Target, the DUF4369 domain-containing protein from Cytophagales: MQKGILYLYVFVLSLPVFGQEFPSEIWHSGKLVLLSEDTITGKLKYDLENDLVQVNVRNVLQTYSARKILYFEIFDETIESYRHFYALPYQVQANYEVPLLFEVLYEGELSLLCREEIVNETVPQYNSYPYPNYYGNSPYNQSRSRLNYKYYFFNERDGIQNYNMKKNELLTFFKKNQQQVKQYIKKNKLKYDSMRDLVRITAYYNALLDS
Starting binder, a 68-residue minibinder: MTKLEKKYQKIKKKLQKMVSQGQEPTLRAIEEAADEVPFENDKQYVIVLTRLLSVFRGLDRSVFLRRR

Computed backbone of the complex, before any changes:
Amino acid sequence: MQKGILYLYVFVLSLPVFGQEFPSEIWHSGKLVLLSEDTITGKLKYDLENDLVQVNVRNVLQTYSARKILYFEIFDETIESYRHFYALPYQVQANYEVPLLFEVLYEGELSLLCREEIVNETVPQYNSYPYPNYYGNSPYNQSRSRLNYKYYFFNERDGIQNYNMKKNELLTFFKKNQQQVKQYIKKNKLKYDSMRDLVRITAYYNALLDS
Amino acid sequence: MTKLEKKYQKIKKKLQKMVSQGQEPTLRAIEEAADEVPFENDKQYVIVLTRLLSVFRGLDRSVFLRRR
């Protein structure tokens, strides 16, 4: 009885406080597959900052770390589609890997993955004010949040490799047919920092491997 | 049916008609067909494109599950 009352208060408080619509702040219908191969169907909320997934099944809340997760999927109503995530070993340093949650954008011999993040930016205020705000915030100094994506390439030989969007870095992931990929990028005026274009480039590379 | 699913089916029908007329569903043809339809964001575009590639080009999308 007491736990049910506390759960209700936590649930009510979290809903009004988080009126923002970022996908990581939403409970999505979906399923979670554990390393034990148990499948849990319910409402999922992912937390990529801590590599956790919260699952709500008929008001029973459970939290799973990437260490226990094989795969999860959500139906994201903000894009009207399913999103697929895997817990994959990421090499933090030599001989040390930790499981992190990666969203799959393209599956192939070379796969493209991403990690969604919320970034906060302070908007500079160059023509404000003689007023300091006694509560620590000026009405002319504002922070705002936006979605950002970090991209990764994966193959079985090299594992997960971070793509830092540096000049000339992209082609280094295409171990074969690099000149053909370079020409495809140039001919189609594709950008090295566009999700749309990265998927097109990755699909083209994988198609070349099948020949 | 969602708006995204309607967009996918529209592009799929165009490509099916192209194939029935003897045209090859090349990677370029699929990309050009998808580019004729507006999407609200890149993630929607990517989802539709990869579905079309799977259907018409047979590109394998189950790498992580095939390892078994």

Every structure and every outcome described here is a computational prediction; none of it comes from a laboratory test.

The binder covers a site built from two kinds of surface. One is helical and rich in positive charge, with Lys187, Arg196 and Arg200 of the target beside the greasier Met195, Val199 and Ala203. The other is made of strands and loops, where the target offers Ile79, Glu80, Tyr86, Leu88, Glu103, Tyr149 and the loop residues Glu107 and Gly108.

In the starting model, helix 2 of the binder sets Glu31 and Asp35 against the target's Arg200. Helix 3 follows, with Asp42 paired to the target's Arg196, Tyr45 lying on Arg196 and Arg200, and Lys43 and Gln44 reaching towards Ile79. Near the binder's end, Phe64 fills a greasy pocket that includes the target's Tyr86, Leu88 and Phe154.

### Lysine 43 to glutamine

Q: Position 43 lies on helix 3 of the binder. What happens when its positively charged lysine becomes a neutral glutamine?

A: The mutant is expected to be a stronger binder than the starting design, and it becomes the best design so far. Lys43 forms a salt bridge with the target's Glu103 but also sits close to the positive Arg83. Gln43 gives up the salt bridge, stays against Ile79 and Met195, and hydrogen-bonds to Tyr149. Relief from the repulsion by Arg83 probably outweighs the lost salt bridge.

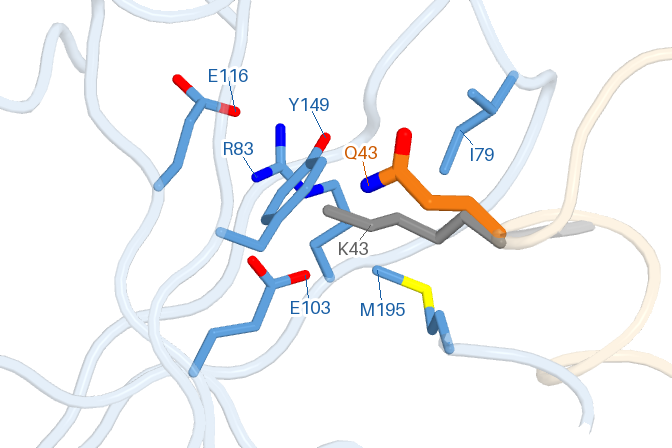
Close-up of lysine 43 to glutamine, with the old side chain gray, the new one orange and target residues blue, including Ile79, Arg83, Glu103 and Tyr149. Throughout, dashed lines are the polar contacts of just the one model drawn; a bond that most other predictions lack is treated as absent in the text.

### Serine 62 to glycine

Q: Serine 62 sits in the loop near the binder's end. Does removing its side chain matter?

A: Hardly: the mutant is expected to bind about as well as the best design so far, which stays in place. Ser62 makes only slight contact with the target's Glu107. With glycine, the backbone there hydrogen-bonds to Glu107, while neighbouring Val63 loses its contact with the target's Gly108. The gain and the loss may simply cancel.

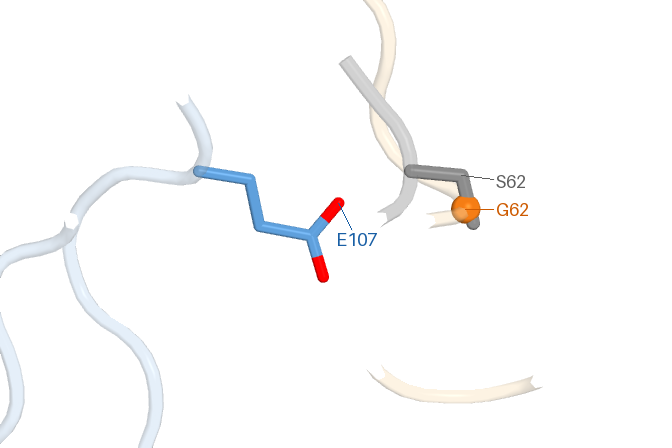
Close-up of serine 62 to glycine, with the target's Glu107.

### Glutamine 44 to aspartate

Q: Glutamine 44 is next to position 43 on helix 3. Can a shorter, negatively charged aspartate replace it?

A: This mutant is expected to be a far weaker binder, so the substitution is dropped. The side chain of Gln44 hydrogen-bonds to the backbone of the target's Ile79 and rests against that residue. For the aspartate version the model finds no reliable placement on the target, so its contacts can't be read. Aspartate is probably too short to do the same job, and its charge may add to the problem.

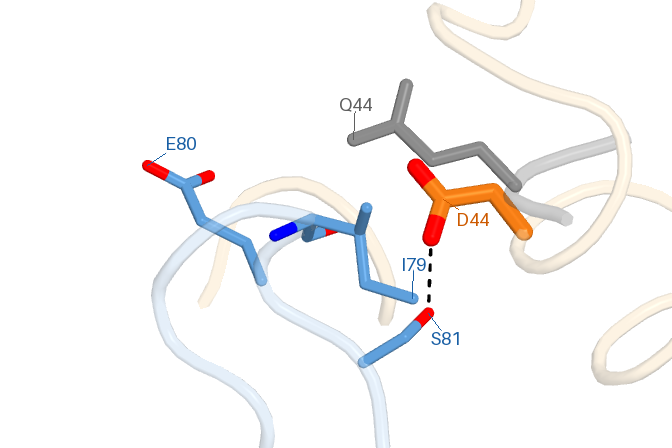
Close-up of glutamine 44 to aspartate, with the target's Ile79, Glu80 and Ser81.

### Aspartate 60 to glycine

Q: Aspartate 60 belongs to the loop after helix 3. What does changing it to glycine do?

A: The mutant is expected to be a stronger binder and becomes the best design so far, now carrying both Gln43 and Gly60. Asp60 holds its negative charge close to the target's Glu107, also negative. Gly60 removes that charge, and its backbone hydrogen-bonds to the target's Tyr106. Next door, the backbone of Arg61 pairs with that of Glu107. Losing the repulsion is a likely reason for the gain.

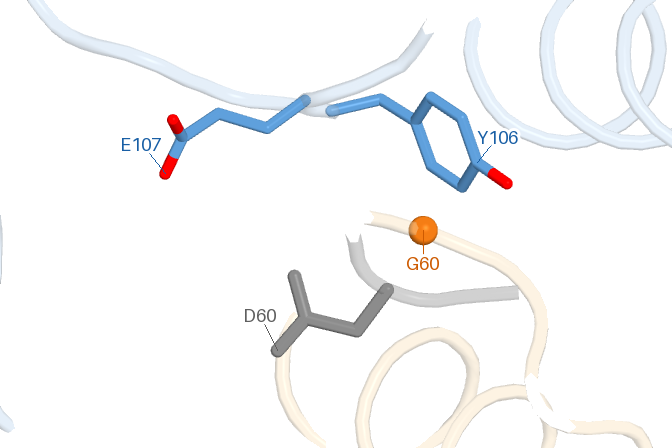
Close-up of aspartate 60 to glycine, with the target's Tyr106 and Glu107.

### Leucine 53 to asparagine

Q: Leucine 53 lies further along helix 3. Is a polar asparagine accepted there?

A: The mutant is expected to be a weaker binder, and the best design so far stands. The contacts do little to explain this. Both side chains only graze the target's Ala203, and the binder's Leu49 even gains contact with Arg200. Asparagine may be a poor swap simply because it is polar where leucine was greasy.

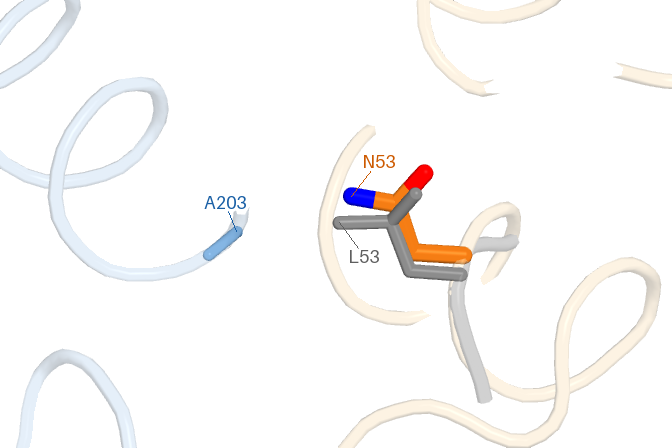
Close-up of leucine 53 to asparagine, with the target's Ala203.

### Arginine 28 to lysine

Q: Arginine 28 is on helix 2. Does it matter which positively charged residue stands there?

A: Apparently not, since the mutant is expected to bind about equally well, and the best design so far is kept. Arg28 is near the target's Lys187, a pairing of like charges. Lys28 has no lasting contact with the target. Neither residue has a favourable partner here, which fits the lack of change.

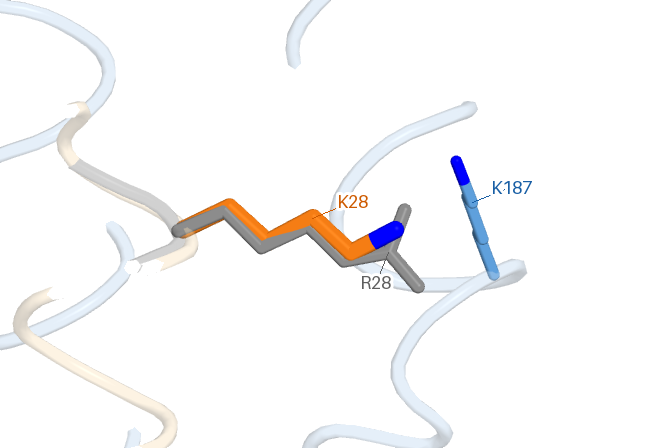
Close-up of arginine 28 to lysine, with the target's Lys187.

### Glutamine 43 to leucine

Q: Position 43 now holds glutamine. Could a greasy leucine do as well?

A: It is expected to be roughly as good a binder, but no better, so glutamine stays. Leu43 keeps its contact with the target's Ile79 and Met195 and adds Arg83, but loses the hydrogen bond to Tyr149. Elsewhere, the binder's Asp42 loses its hydrogen bond to the backbone of Arg196, and Tyr45 its contact with Arg200. The greasy neighbours may compensate for the lost polar contacts.

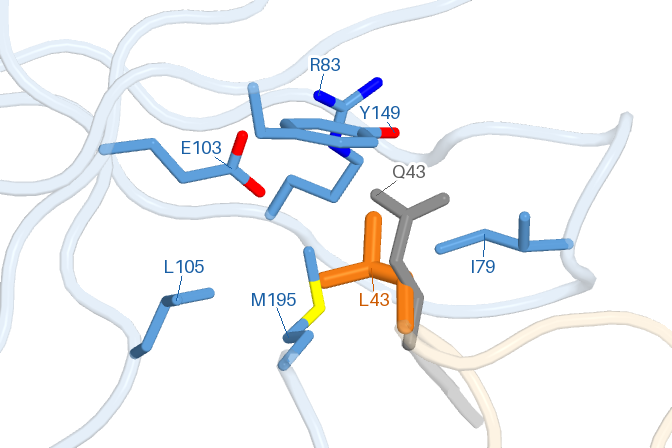
Close-up of glutamine 43 to leucine, with target residues including Ile79, Arg83, Tyr149 and Met195.

### Aspartate 42 to tryptophan

Q: Aspartate 42 is near the start of helix 3. Can a large aromatic tryptophan take its place?

A: The mutant is expected to be a far weaker binder and is set aside. Asp42 makes a salt bridge with the target's Arg196, hydrogen-bonds to the same residue's backbone and touches Met195. Tryptophan has no negative charge to offer that arginine, a probable cause of the drop. The model doesn't settle on a trustworthy pose for this mutant.

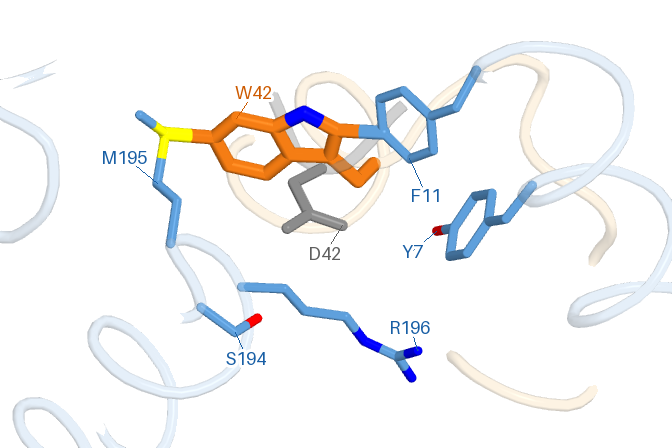
Close-up of aspartate 42 to tryptophan, with target residues including Ser194, Met195 and Arg196.

### Leucine 59 to phenylalanine

Q: Leucine 59 is in the loop just before Gly60. Does a larger greasy side chain help?

A: No, the mutant is expected to be a weaker binder, and leucine remains. Both side chains rest on the target's Ala207, so the contact list doesn't account for the loss. The bulkier ring may fit less comfortably, but that is only a guess from its size.

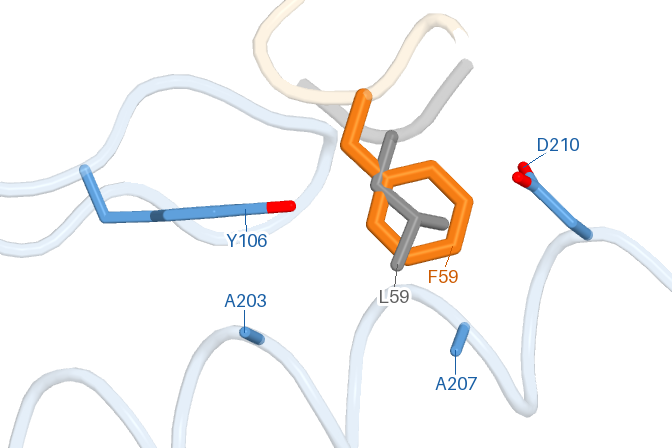
Close-up of leucine 59 to phenylalanine, with the target's Tyr106, Ala203, Ala207 and Asp210.

### Asparagine 41 to tyrosine

Q: Asparagine 41 lies in the loop leading into helix 3. What does a tyrosine add?

A: Overall, little: the mutant is expected to be about as strong a binder, and the best design so far is unchanged. Asn41 only brushes the target's Ile79 and Arg196, whereas Tyr41 lies against Thr78 and Ile79. Around it, the binder's Gln43 exchanges its hydrogen bond to Tyr149 for one to Glu103 and leaves Ile79, and Asp42 loses its bond to the backbone of Arg196. The backbone of Phe39 gains one to Arg196. New contacts seem to be paid for by old ones.

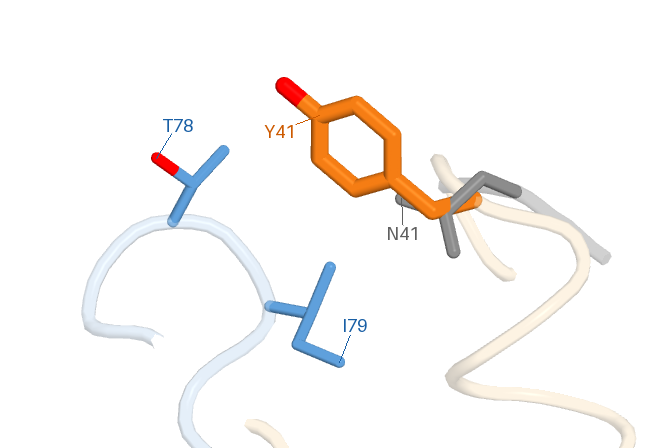
Close-up of asparagine 41 to tyrosine, with the target's Thr78 and Ile79.

### Lysine 3 to asparagine

Q: Lysine 3 is at the start of helix 1. Is its positive charge needed?

A: It seems not, as the mutant is expected to bind with much the same strength; lysine is retained. Both residues make only marginal contact with the target's Glu80, so losing the charge probably costs little.

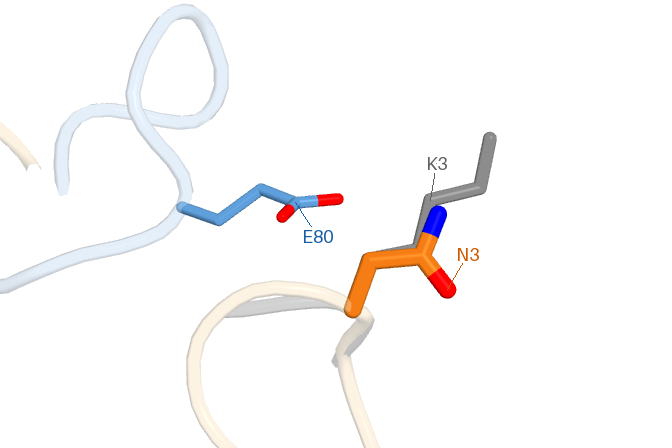
Close-up of lysine 3 to asparagine, with the target's Glu80.

### Aspartate 42 to tyrosine

Q: Tyrosine is aromatic like tryptophan, but smaller and with a hydroxyl group. Does it suit position 42?

A: This mutant too is expected to be a far weaker binder, so aspartate stays. Tyrosine also lacks the negative charge that Asp42 presents to the target's Arg196, and again no dependable pose emerges. Since both aromatic residues fail in the predictions, the missing charge is a reasonable common explanation.

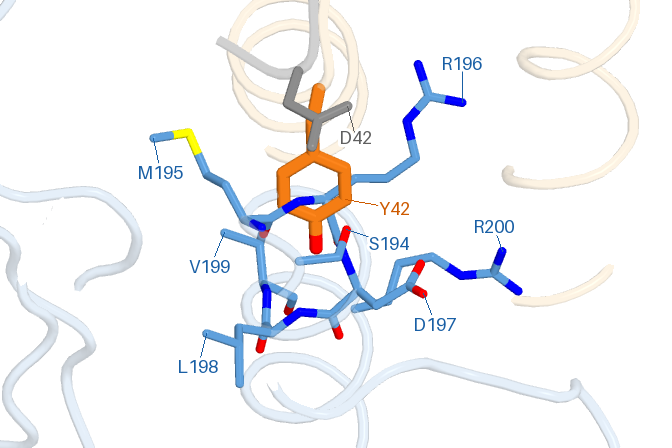
Close-up of aspartate 42 to tyrosine, the variant laid onto the earlier design's pose, with target residues including Met195, Arg196 and Arg200.

### Tyrosine 45 to glutamine

Q: Tyrosine 45 is one turn along helix 3 from Asp42. Can glutamine replace its ring?

A: The mutant is expected to be a far weaker binder, and the substitution isn't kept. Tyr45 lies on the target's Arg196 and Arg200; Gln45 reaches only Arg196. The binder's Asp42 also loses its salt bridge and other contacts with Arg196, though Asp35 gains a salt bridge there. Glutamine lacks the broad aromatic face that can cover arginine side chains, which probably matters here.

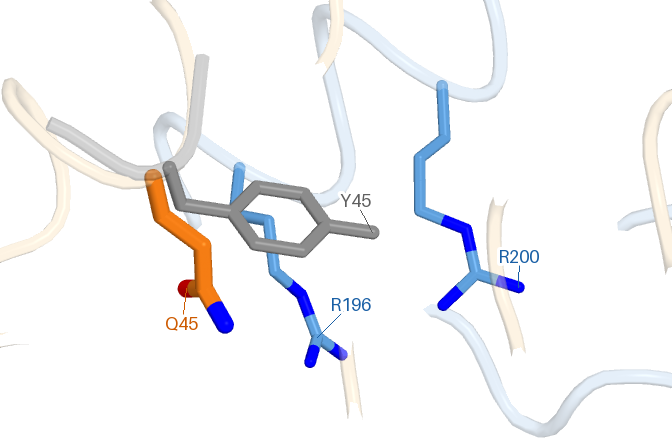
Close-up of tyrosine 45 to glutamine, with the target's Arg196 and Arg200.

### Glutamate 31 to arginine

Q: Glutamate 31 is on helix 2. What if its charge is reversed?

A: The mutant is expected to be a far weaker binder, and glutamate is kept. Glu31 forms a salt bridge with the target's Arg200 and hydrogen-bonds to Tyr184. An arginine would bring positive charge to a positive patch, so repulsion is the likely reason. The model gives no pose firm enough to show new contacts.

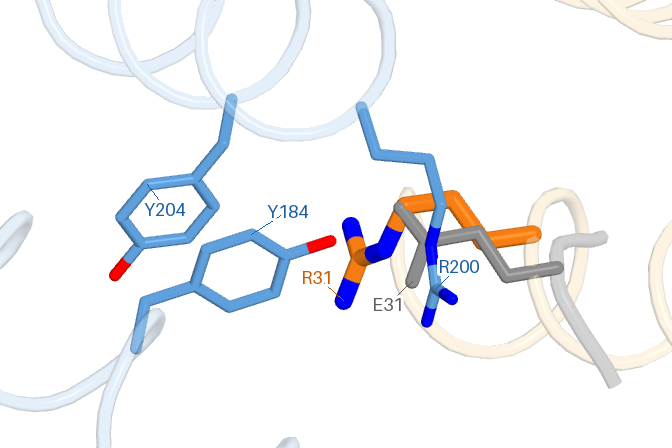
Close-up of glutamate 31 to arginine, with the target's Tyr184, Arg200 and Tyr204.

### Glutamine 43 to arginine

Q: Back at position 43, does arginine improve on glutamine?

A: It is expected to be a weaker binder, so the best design so far holds. Arg43 keeps the hydrogen bond to the target's Tyr149 and gains a salt bridge with Glu103, but puts positive charge near Arg83, as the original lysine did. The binder's Glu31 and Asp42 also lose some contacts, while Asp35 gains a salt bridge with Arg196. Repulsion from Arg83 again fits the result.

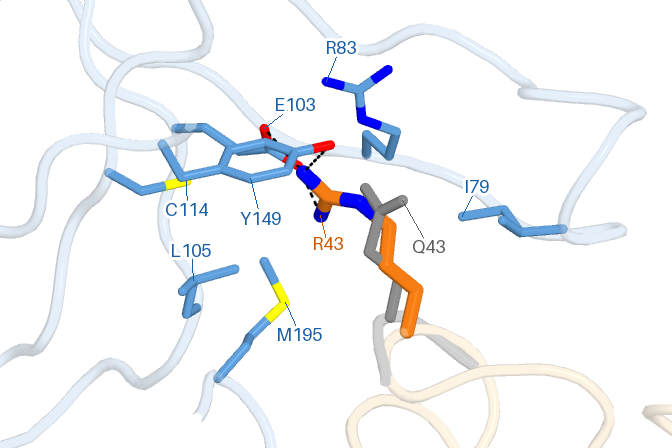
Close-up of glutamine 43 to arginine, with target residues including Ile79, Arg83, Glu103 and Tyr149.

### Lysine 3 to aspartate

Q: At position 3, what if the positive charge becomes a negative one?

A: The mutant is expected to be neither clearly stronger nor clearly weaker, and lysine stays. Asp3 places like charge close to the target's Glu80, yet the prediction barely responds. The binder's Arg61 gains contact with Gly108, which may offset some of the cost.

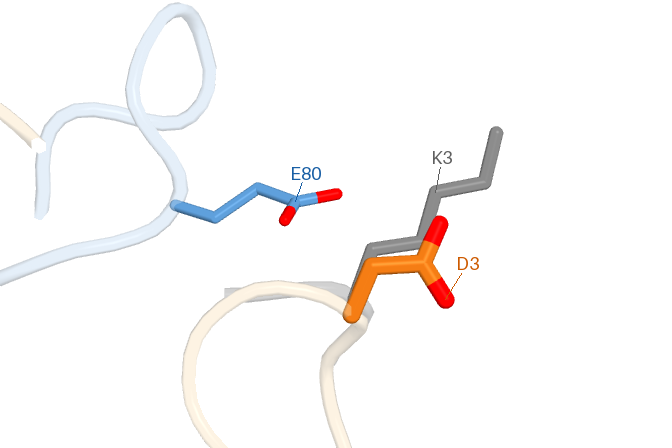
Close-up of lysine 3 to aspartate, with the target's Glu80.

### Lysine 3 to arginine

Q: And if position 3 keeps its positive charge, but as arginine?

A: Again the mutant is expected to match the best design so far, which is left as it is. Arg3, like Lys3, only skims the target's Glu80. Such a slight contact probably gives the side chain little influence.

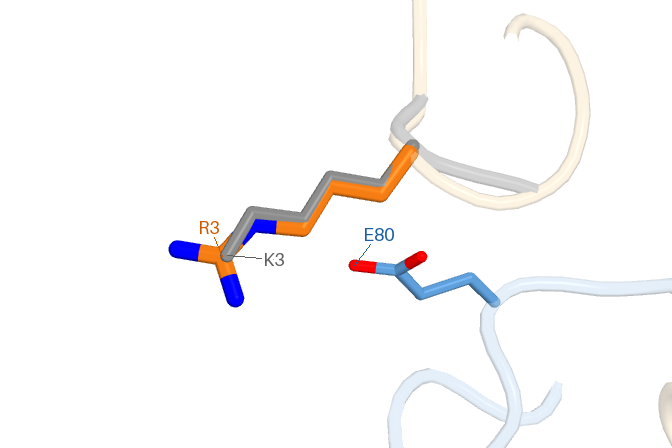
Close-up of lysine 3 to arginine, with the target's Glu80.

### The final design

The overall best design carries two substitutions, lysine 43 to glutamine and aspartate 60 to glycine, and is expected to be a stronger binder than the start.

Final binder: MTKLEKKYQKIKKKLQKMVSQGQEPTLRAIEEAADEVPFENDQQYVIVLTRLLSVFRGLGRSVFLRRR

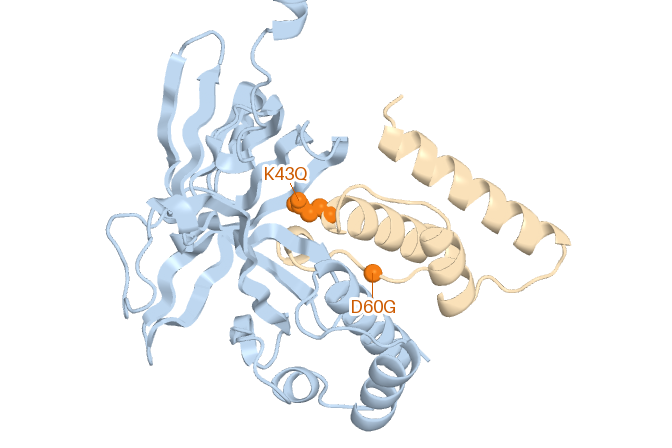
The whole final complex, target pale blue and binder pale orange, with the side chains that differ from the start as orange spheres.

### What this target wants from a binder

The predictions favor negative charge facing the target's arginines. Asp42 answers Arg196, and Glu31 answers Arg200; two aromatic replacements at 42 and a charge reversal at 31 all cost a great deal. Tyr45 should stay aromatic as far as the one test shows, lying across both arginines. Gln44 seems to need its length and neutral polarity to hold the backbone of Ile79.

Position 43 favors an uncharged side chain. Glutamine and leucine come out about level, while lysine and arginine, both near Arg83, do worse despite a salt bridge with Glu103. Near Glu107, the predictions favor glycine at 60 over a negative charge. Leucine is preferred at 53 and 59 over the single alternative tried at each, for reasons the contacts leave unclear.

Positions 3, 28, 41 and 62 tolerate the changes tried, so they offer little leverage. Phe64, in its greasy pocket, looks important from its contacts but is untested. Above all, avoid positive charge against the arginine-rich helices and negative charge beside Glu107.